Side-chain substitutions in an antibody against ribosomal protein bS6

The target is small ribosomal subunit protein bS6 from Eubacteriales.

Target sequence: MANQYQLITVLNPANGEEAVNSLIESIKSKIESGATIDALDNLGTKHLAYEINDQREGLYLKVVYTADSEFPKEIERVLNITDGVLRYLTVRVSE

Starting antibody Fv, numbered sequentially along each chain: VH: QVQLVQSGAEVKKPGSSVKVSCKASGGTFRKSYFGWVRQAPGQGLEWMGVIYPYIGLVDYPQRFQGRVTITADESTATAYMELRSLRSDDTAVYYCARGNDWLGSPLASAYWGQGTLVTVSS VL: DIQMTQSPSSLSASVGDRVTITCRASDMIGFLLNWYQHKPGEAPKLLIYSAYKLHTGVPSRFSGSGSGTDFTLTINNLQPEDFATYYCQQADFLPYSFGGGTKVEIK

Backbone model:
């Protein structure tokens, strides 16, 4: 049974625009390897409510995707070891 | 289930600030957001902003930019909304709201606080 | 910012009627469109989420539909307890936003 999920990632913008765009494309490709992307929105660089890893700003990328129930853990495992990912939050959007 | 308990009613003078608290119990603090909504007498619901505590995301409508600050404290499971430079038309009932990740739709506010009346009068 | 326009702003109906409330977005949104019921003296109550999904505990006489810019809440077999103001809210793009509300009055 496929479910829809929303993933919001907080990306480190400090290495510049080109590096961040490359990271976005890498994340998109990794998600596409096991899911259908329903929406991908770059919400832009925002001032963080608090410092994360000495950063006061983060670039927020929102991805809504459809996958089987095991895939979110798989993609989160990849994100945990991906340089430039400060934080992420996955929630299930539908039943 | 998630319960949201807000701080009590306040009476304020124009030009001052108010800080309303919203303590969550039950559910998972990290996985959801706190939204803030107000309703002035005779008016509709007005979105004031949101915080996603774990990912550090805050956002406000343009009309509140510069006057509102929304914060959260994970250790006490409490969110705060501070509205500065109060005017009489800020008199309203202020609500906090959350989604519930158990239902798979944290973007819809399934849980609401009881409301906090803030009265701004000279 | 996305503006949400509801129509009508108010309506009167009898118990047993079918009523329809519409909500229109100023630009295309996804599917994260919610409907809330609000009665004086109470906190708002979630009815429909993701345009068409019924929240737990909400009577099946409520239903939602729509996509893109046009969304509809339908109440079949209107009951006395359905007297309230109804609001749509989009949650696709920050900042989120409410419609202006539709007051449903029971004759």
């Amino acid at each position: 049974m496929a479910n829809q999920y929303q993933l919001i990632t907080v990306l480190n913008p400090a290495n510049g625009e080109e590096a961040v765009n490359s990271l976005i494309e890498s994340i998109k490709s990794k998600i596409e390897s096991g899911a259908t992307i329903d929406a991908l929105d770059n919400l832009g660089t925002k001032h963080l409510a608090y410092e994360i890893n000495d950063q006061r700003e983060g670039l927020y990328l929102k991805v809504v995707y459809t996958a089987d129930s095991e895939f979110p853990k798989e993609i989160e495992r990849v994100l945990n070891i991906t340089d430039g990912v400060l934080r992420y939050l996955t929630v299930r959007v539908s039943e | 289930q998630v319960q949201l308990v807000q701080s009590g009613a306040e009476v304020k003078k124009p030009g001052s600030s108010v800080k309303v608290s919203c303590k969550a119990s039950g559910g998972t603090f990290r996985k959801s957001y706190f939204g803030w909504v107000r309703q002035a007498p005779g008016q509709g619901l007005e979105w004031m902003g949101v915080i996603y505590p774990y990912i550090g995301l805050v956002d406000y409508p343009q009309r509140f930019q510069g006057r509102v600050t929304i914060t959260a404290d994970e250790s006490t499971a409490t969110a705060y909304m501070e509205l500065r430079s109060l005017r009489s038309d800020d008199t309203a009932v202020y609500y906090c709201a959350r989604g519930n990740d158990w239902l798979g739709s944290p973007l819809a506010s399934a849980y609401w606080g009881q409301g906090t009346l803030v009265t701004v009068s000279s | 910012d996305i503006q949400m326009t509801q129509s009508p702003s108010s309506l009167s109906a009898s118990v047993g009627d079918r009523v329809t409330i519409t909500c229109r977005a100023s630009d295309m949104i996804g599917f994260l469109l919610n409907w809330y019921q609000h009665k004086p003296g109470e906190a708002p109550k979630l009815l429909i989420y993701s345009a068409y999904k019924l929240h737990t505990g909400v009577p099946s006489r409520f239903s939602g539909s729509g996509s893109g810019t046009d969304f509809t809440l339908t109440i079949n077999n209107l009951q006395p307890e359905d007297f309230a103001t109804y609001y749509c809210q989009q949650a696709d793009f920050l900042p989120y936003s409410f419609g202006g509300g539709t007051k449903v009055e029971i004759k």

Every structure and effect on binding described here is a computed prediction, and none has been measured.

The first step is heavy-chain L57F, in CDR-H2. The leucine lies against target K46 and Y60, and its backbone hydrogen-bonds to Y60. The predicted takeaway is that binding deteriorates sharply. The variant has no reliable placement on the target, so its contacts cannot be read, though a rigid ring may be too bulky here. The starting design remains the current lead.

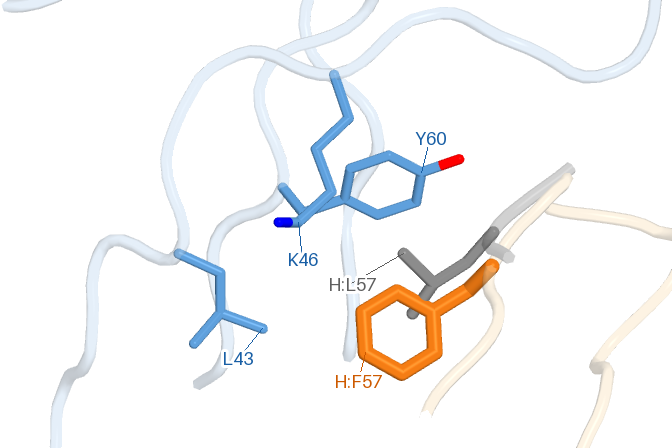
Heavy-chain L57F near target L43, K46 and Y60, with the old side chain in gray, the new one in orange and target residues in blue. Throughout, dashed lines are the polar contacts of just the one model drawn; the text goes by what most predictions agree on, which may be fewer bonds.

Heavy-chain D59R replaces a CDR-H2 aspartate that only grazes target K46. The prediction places it far below the current lead. Again the binding arrangement is uncertain. Reversing the charge beside a lysine plausibly turns attraction into repulsion, and the aspartate stays.

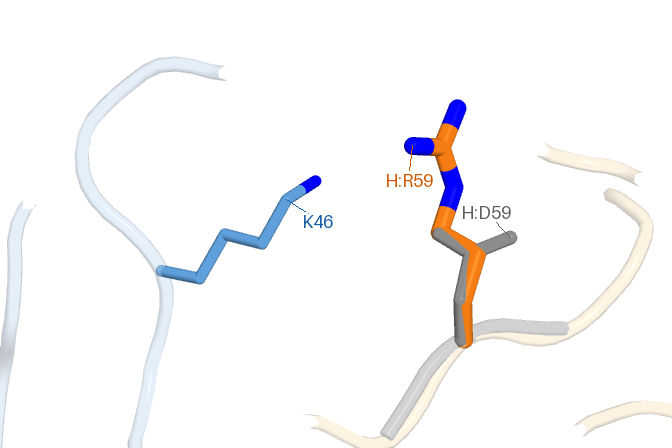
Heavy-chain D59R, laid onto the earlier design's pose, near target K46.

Heavy-chain G104W puts a large ring in CDR-H3, where glycine brushes target R92, V93 and S94. Under this substitution, predicted affinity hardly moves. The new residue makes a backbone-to-backbone hydrogen bond with target R92, while heavy-chain P106 loses its contact with target V91. Gain and loss may cancel, and the ring finds no steady packing of its own. The substitution is not kept.

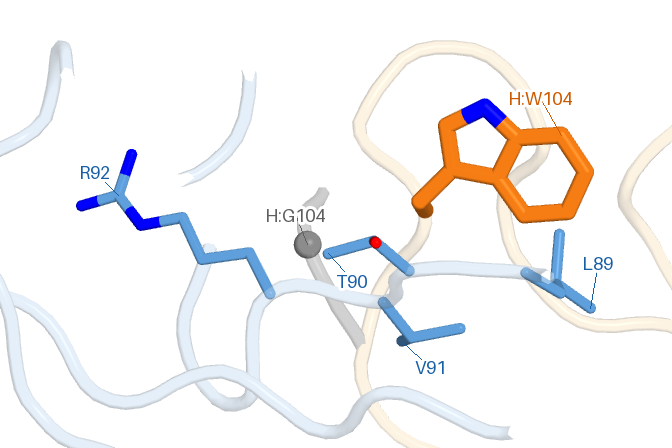
Heavy-chain G104W, with the old binder laid onto the new pose, near target L89, T90, V91 and R92.

Light-chain F31G removes a CDR-L1 ring that rests on target Q4 and V64. In its presence, modelled binding appears enhanced. The glycine scarcely reaches Q4, but heavy-chain Y52 and L57 now pack against target I8, and heavy-chain I55 against target R87. Heavy-chain P106 and light-chain K53 lose their contacts with target V91 and S94, respectively. The ring may have been propping the antibody away from a better fit for CDR-H2: a residue can touch the target and still be a liability. This variant becomes the current lead.

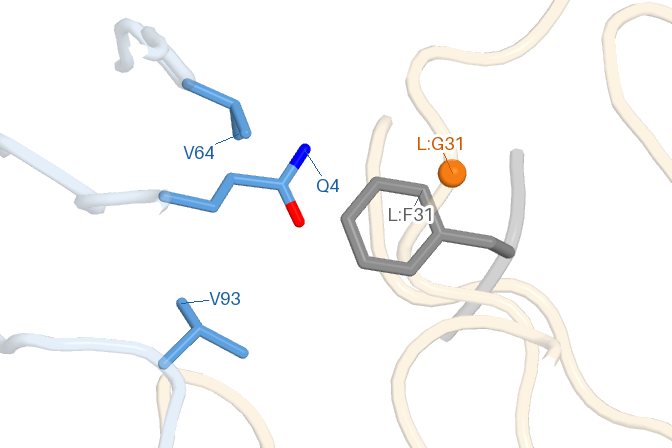
Light-chain F31G near target Q4, V64 and V93.

Heavy-chain Y54I alters a CDR-H2 tyrosine that packs against target R87 and makes backbone hydrogen bonds to target Y50 and R87. With isoleucine in place, predicted binding is much weaker than for the current lead. The residue keeps the Y50 bond and touches target L89, but both links to R87 disappear, and heavy-chain L57 leaves target I8 and L43. A flat aromatic ring probably lies along an arginine in a way that a branched chain cannot. The tyrosine stays.

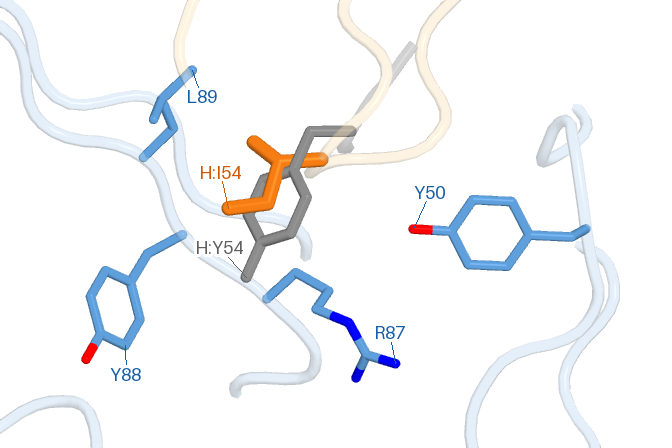
Heavy-chain Y54I near target Y50, R87, Y88 and L89.

Heavy-chain Y54L tries leucine in place of the same tyrosine, with its links to target Y50 and R87. The change is predicted to hurt binding badly, and is set aside. Leucine also holds Y50, reaches target L89 and loses R87, while light-chain L32 parts from target V93. Two differently branched side chains give the same result, suggesting that hydrophobicity alone cannot replace the ring.

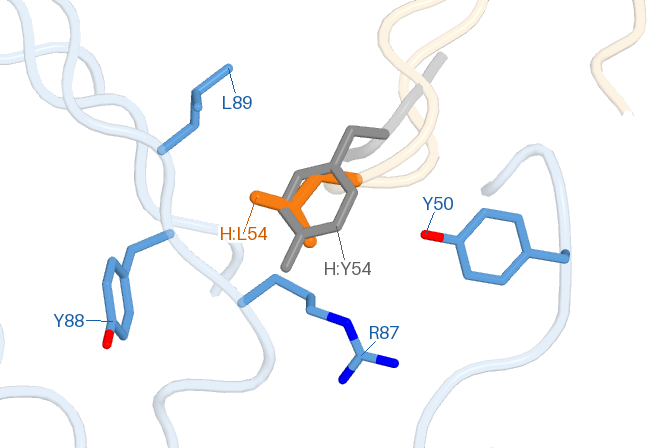
Heavy-chain Y54L near target Y50, R87, Y88 and L89.

Heavy-chain G56A adds a methyl group to a CDR-H2 glycine whose only contact in the current lead is a backbone hydrogen bond to target Y60. The upshot is that predicted binding improves. Alanine keeps that bond, nestles against target L48, A49 and Y50, and makes a backbone-to-backbone hydrogen bond with A49. The methyl seems to fill a small hollow beside this target loop, and may also steady the antibody backbone. The current lead now carries light-chain F31G and heavy-chain G56A.

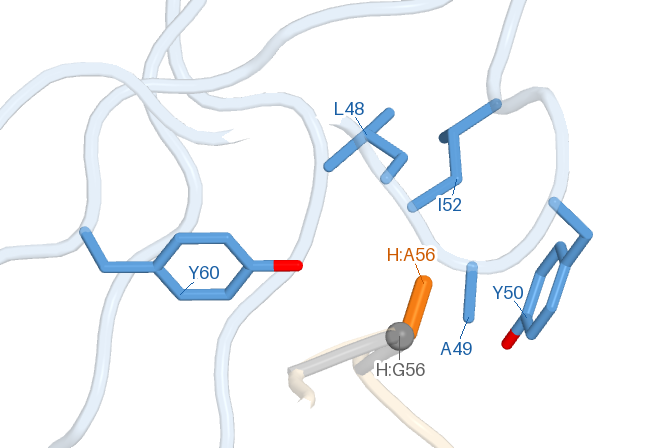
Heavy-chain G56A near target L48, A49, Y50, I52 and Y60.

Light-chain G30I replaces a CDR-L1 glycine whose backbone hydrogen-bonds to target Q4. The prediction puts it below the current lead. Isoleucine reaches target A39 but gives up the Q4 bond, and heavy-chain K31, Y52 and I55 lose their packing on target L89, I8 and R87, respectively. Added bulk in this loop may disturb the seating of the heavy chain, so glycine is retained.

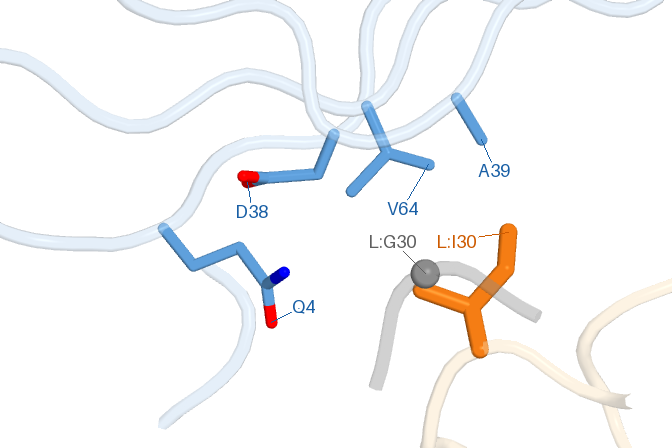
Light-chain G30I near target Q4, D38, A39 and V64.

Heavy-chain P106M changes a CDR-H3 proline that has no persistent contact with the target in the current lead. Under this substitution, computed affinity moves downward. Methionine only skims target V91, and the antibody shifts, losing contacts from heavy-chain Y52, I55 and A56 to target I8, Y60 and A49. Proline may contribute by holding its loop in shape, and it stays.

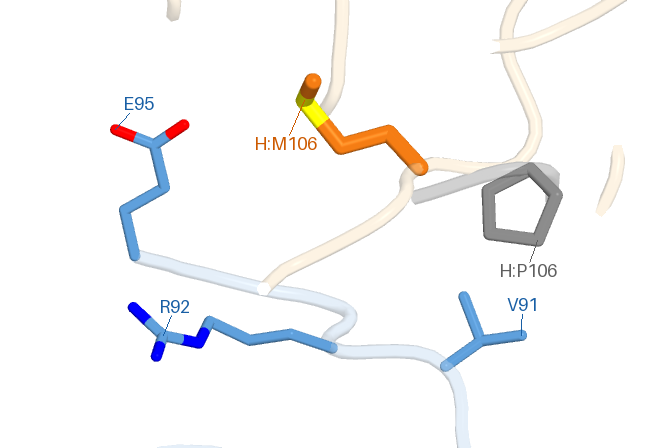
Heavy-chain P106M near target V91, R92 and E95.

Heavy-chain L57F returns on the current lead, where the leucine packs among target I8, L43, K46 and Y60 and keeps its backbone bond to Y60. With the ring present, modelled binding appears greatly diminished. Phenylalanine retains K46 and Y60 but misses I8 and L43, and the antibody shifts, with heavy-chain Y52, I55 and A56 each losing a contact. The site seems to fit leucine's shape closely, and the lead is unchanged.

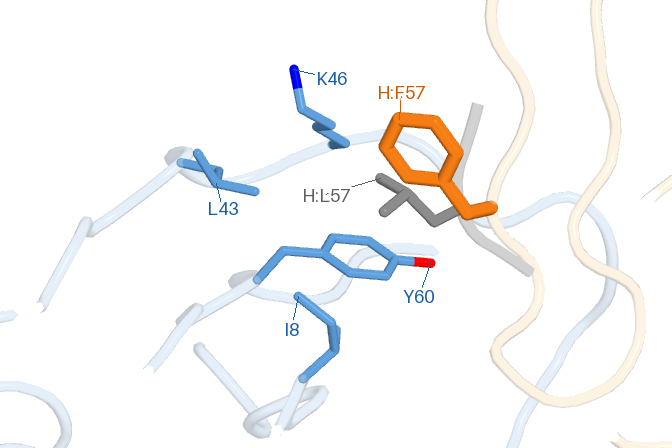
Heavy-chain L57F near target I8, L43, K46 and Y60.

Heavy-chain L57R puts a positive charge into that same cluster of target I8, L43, K46 and Y60. With arginine in place, binding is expected to be far weaker than for the current lead. No dependable arrangement emerges to show why, but a long, charged side chain is an unlikely match for nonpolar residues flanked by a lysine. Both replacements are larger than leucine, which is retained.

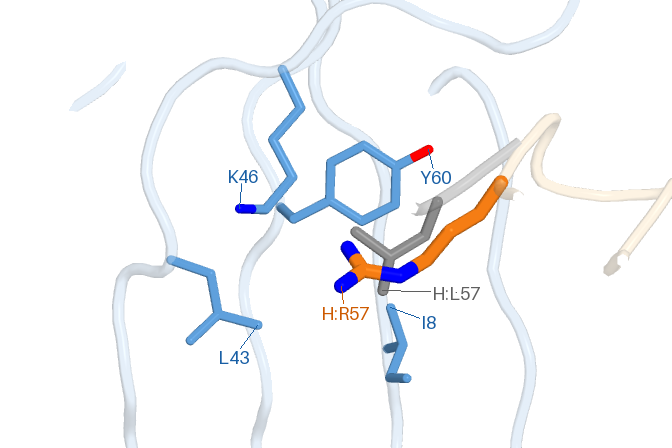
Heavy-chain L57R near target I8, L43, K46 and Y60.

Heavy-chain A56L enlarges the alanine that touches target L48, A49 and Y50 and bonds through its backbone to A49 and Y60. The change is predicted to hurt binding. Leucine reaches target I52 but loses A49, and neighbouring backbone hydrogen bonds break: those from heavy-chain P53 and Y54 to target Y50, and from heavy-chain L57 to target Y60. The hollow apparently holds a methyl, while this larger group pries the loop away. Alanine stays.

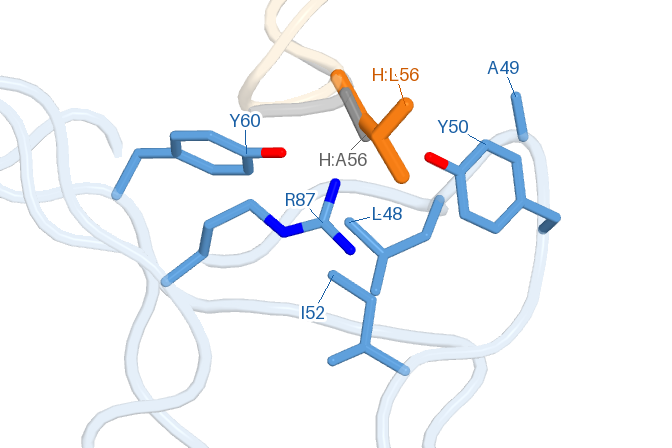
Heavy-chain A56L near target L48, A49, Y50, I52, Y60 and R87.

Light-chain F93K replaces a CDR-L3 ring that lies across target A39 and D41. The predicted result is that binding deteriorates. Lysine forms a salt bridge with D41, but the ring's packing is gone, light-chain D92 comes close to the like-charged D41, and heavy-chain Y52, I55 and L57 each lose a contact. A surface salt bridge competes with water and probably cannot repay these costs. The phenylalanine is kept.

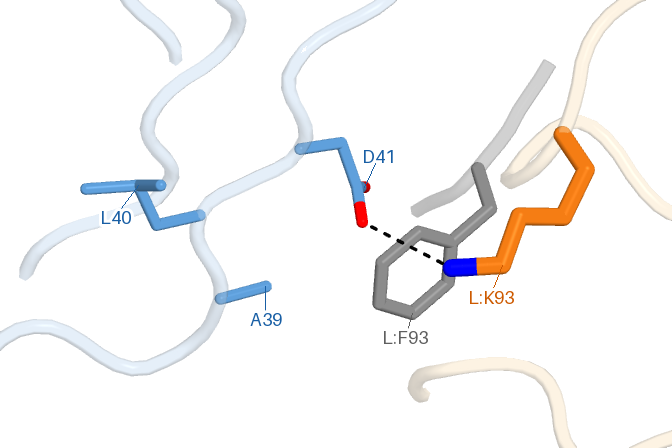
Light-chain F93K near target A39, L40 and D41.

Light-chain D92N removes the charge from a CDR-L3 aspartate that touches target A39 and makes a backbone hydrogen bond to target K62. The prediction ranks it far below the current lead. The K62 bond survives, but the A39 contact goes, as do the bond from light-chain G30 to target Q4 and some heavy-chain packing. Since asparagine is nearly the same size, charge is the likelier cause, perhaps through attraction to K62, although no salt bridge is seen. The aspartate stays.

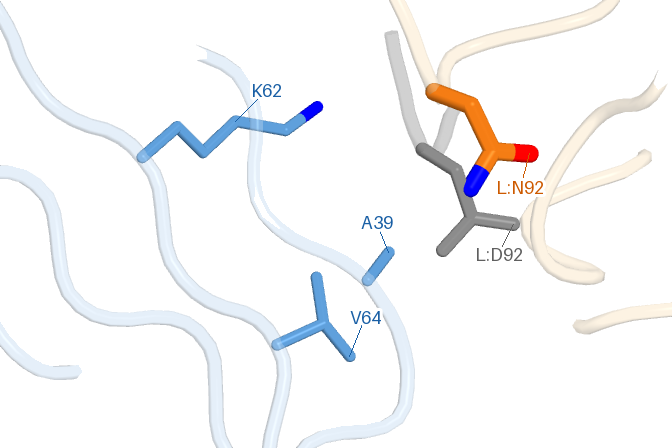
Light-chain D92N near target A39, K62 and V64.

Heavy-chain Y54E substitutes an acid for the tyrosine, which now packs on target R87 and L89 and bonds through its backbone to Y50 and R87. Under this substitution, predicted affinity falls. Glutamate keeps only the Y50 bond and forms no salt bridge with R87. The penalty is milder than those seen earlier for isoleucine and leucine, but all three lose R87, which points to the tyrosine ring as what holds it. The lead is unchanged.

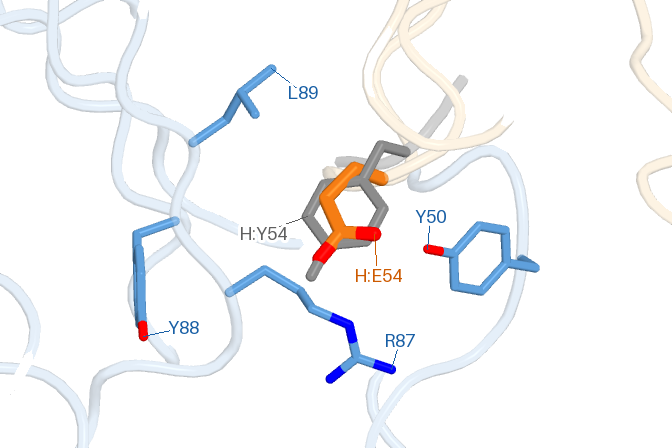
Heavy-chain Y54E near target Y50, R87, Y88 and L89.

Light-chain D92S puts a small, neutral side chain in place of the aspartate beside target A39 and K62. In its presence, computed binding appears much diminished. Like asparagine, serine keeps the backbone bond to K62, while the A39 contact and the bond from light-chain G30 to target Q4 are lost. The carboxylate may help organize the neighbouring light-chain loops, though these modest contact changes do not fully explain so large a drop. Aspartate is again retained.

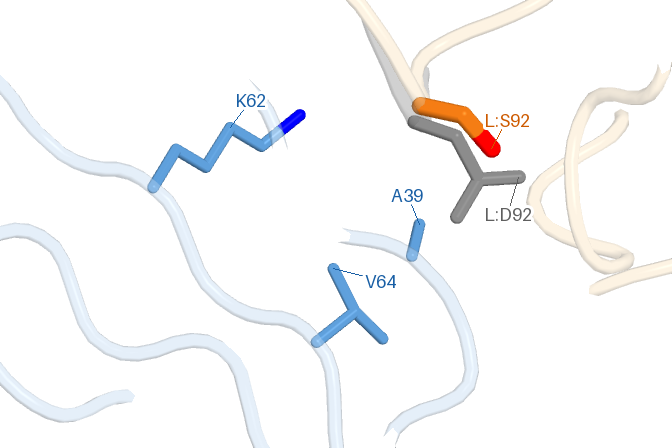
Light-chain D92S near target A39, K62 and V64.

Light-chain L32I moves the branch point of a CDR-L1 side chain that packs against target V64 and V93. With isoleucine in place, predicted binding is weaker than for the current lead. The new residue loses both valines and merely grazes target Q6, and heavy-chain Y52, I55 and L57 each shed a contact. Branching closer to the backbone probably leaves too little reach to bridge the valines, so leucine stays.

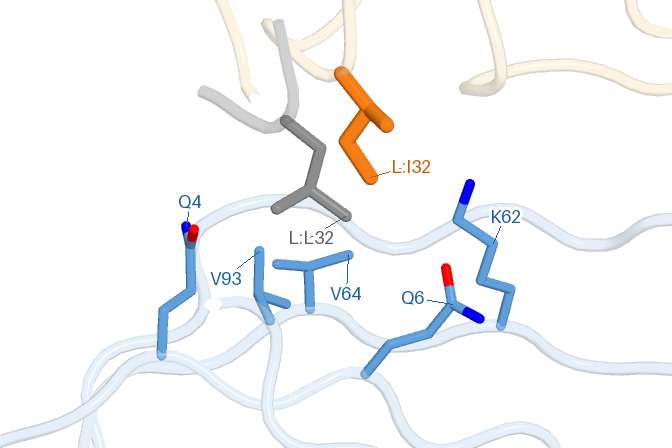
Light-chain L32I near target Q4, Q6, K62, V64 and V93.

Light-chain T56P alters a CDR-L2 threonine that hydrogen-bonds to target E95 through both backbone and side chain. The change is predicted to hurt binding severely, and is not kept. Proline makes no lasting contact, and light-chain Y49 also loses its hold on target S94 and E95. With neither a backbone NH nor a hydroxyl, proline cannot donate hydrogen bonds, which probably releases the end of the target chain.

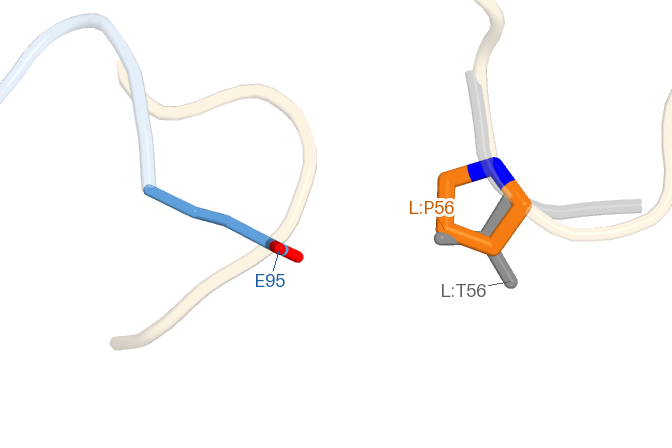
Light-chain T56P near target E95.

The best design overall carries light-chain F31G and heavy-chain G56A. It is predicted to bind far better than the starting antibody, with a confidently modelled interface.

Final design: VH: QVQLVQSGAEVKKPGSSVKVSCKASGGTFRKSYFGWVRQAPGQGLEWMGVIYPYIALVDYPQRFQGRVTITADESTATAYMELRSLRSDDTAVYYCARGNDWLGSPLASAYWGQGTLVTVSS VL: DIQMTQSPSSLSASVGDRVTITCRASDMIGGLLNWYQHKPGEAPKLLIYSAYKLHTGVPSRFSGSGSGTDFTLTINNLQPEDFATYYCQQADFLPYSFGGGTKVEIK

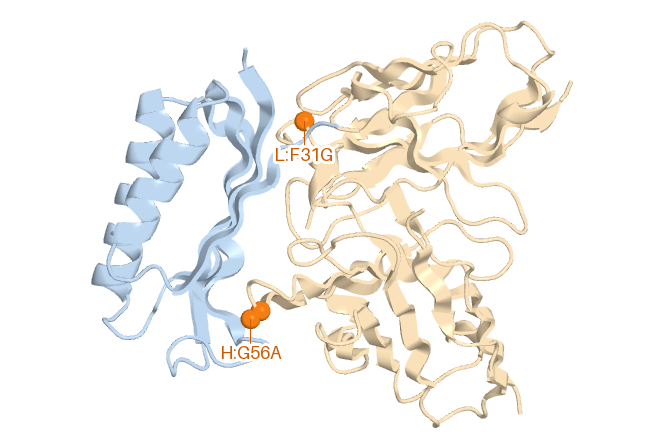
The final complex, with the target in pale blue, the antibody in pale orange and the positions changed from the start as orange spheres.

The predictions favor a binder that seats CDR-H2 closely against target I8, Y60, R87 and the L48 to Y50 loop. That means tyrosine at heavy-chain 54 for target R87 and L89, a methyl at heavy-chain 56 for the loop, and leucine at heavy-chain 57 among target I8, L43, K46 and Y60. Heavy-chain I55, never varied, adds nonpolar packing, and an acid at heavy-chain 59 pairs with target K46. Proline is preferred to methionine at heavy-chain 106.

In the light chain, the predictions favor glycines at 30 and 31 near target Q4, leucine at 32 across target V64 and V93, aspartate at 92 near target K62, an aromatic ring at 93 over target A39 and D41, and hydrogen-bond donors at 56 for target E95. They disfavor bulk in CDR-L1 or at heavy-chain 56 and 57, positive charge beside target K46, and trading a well-packed ring for a charged group. Above all, they favor side chains that fit their own site without unseating the contacts around them.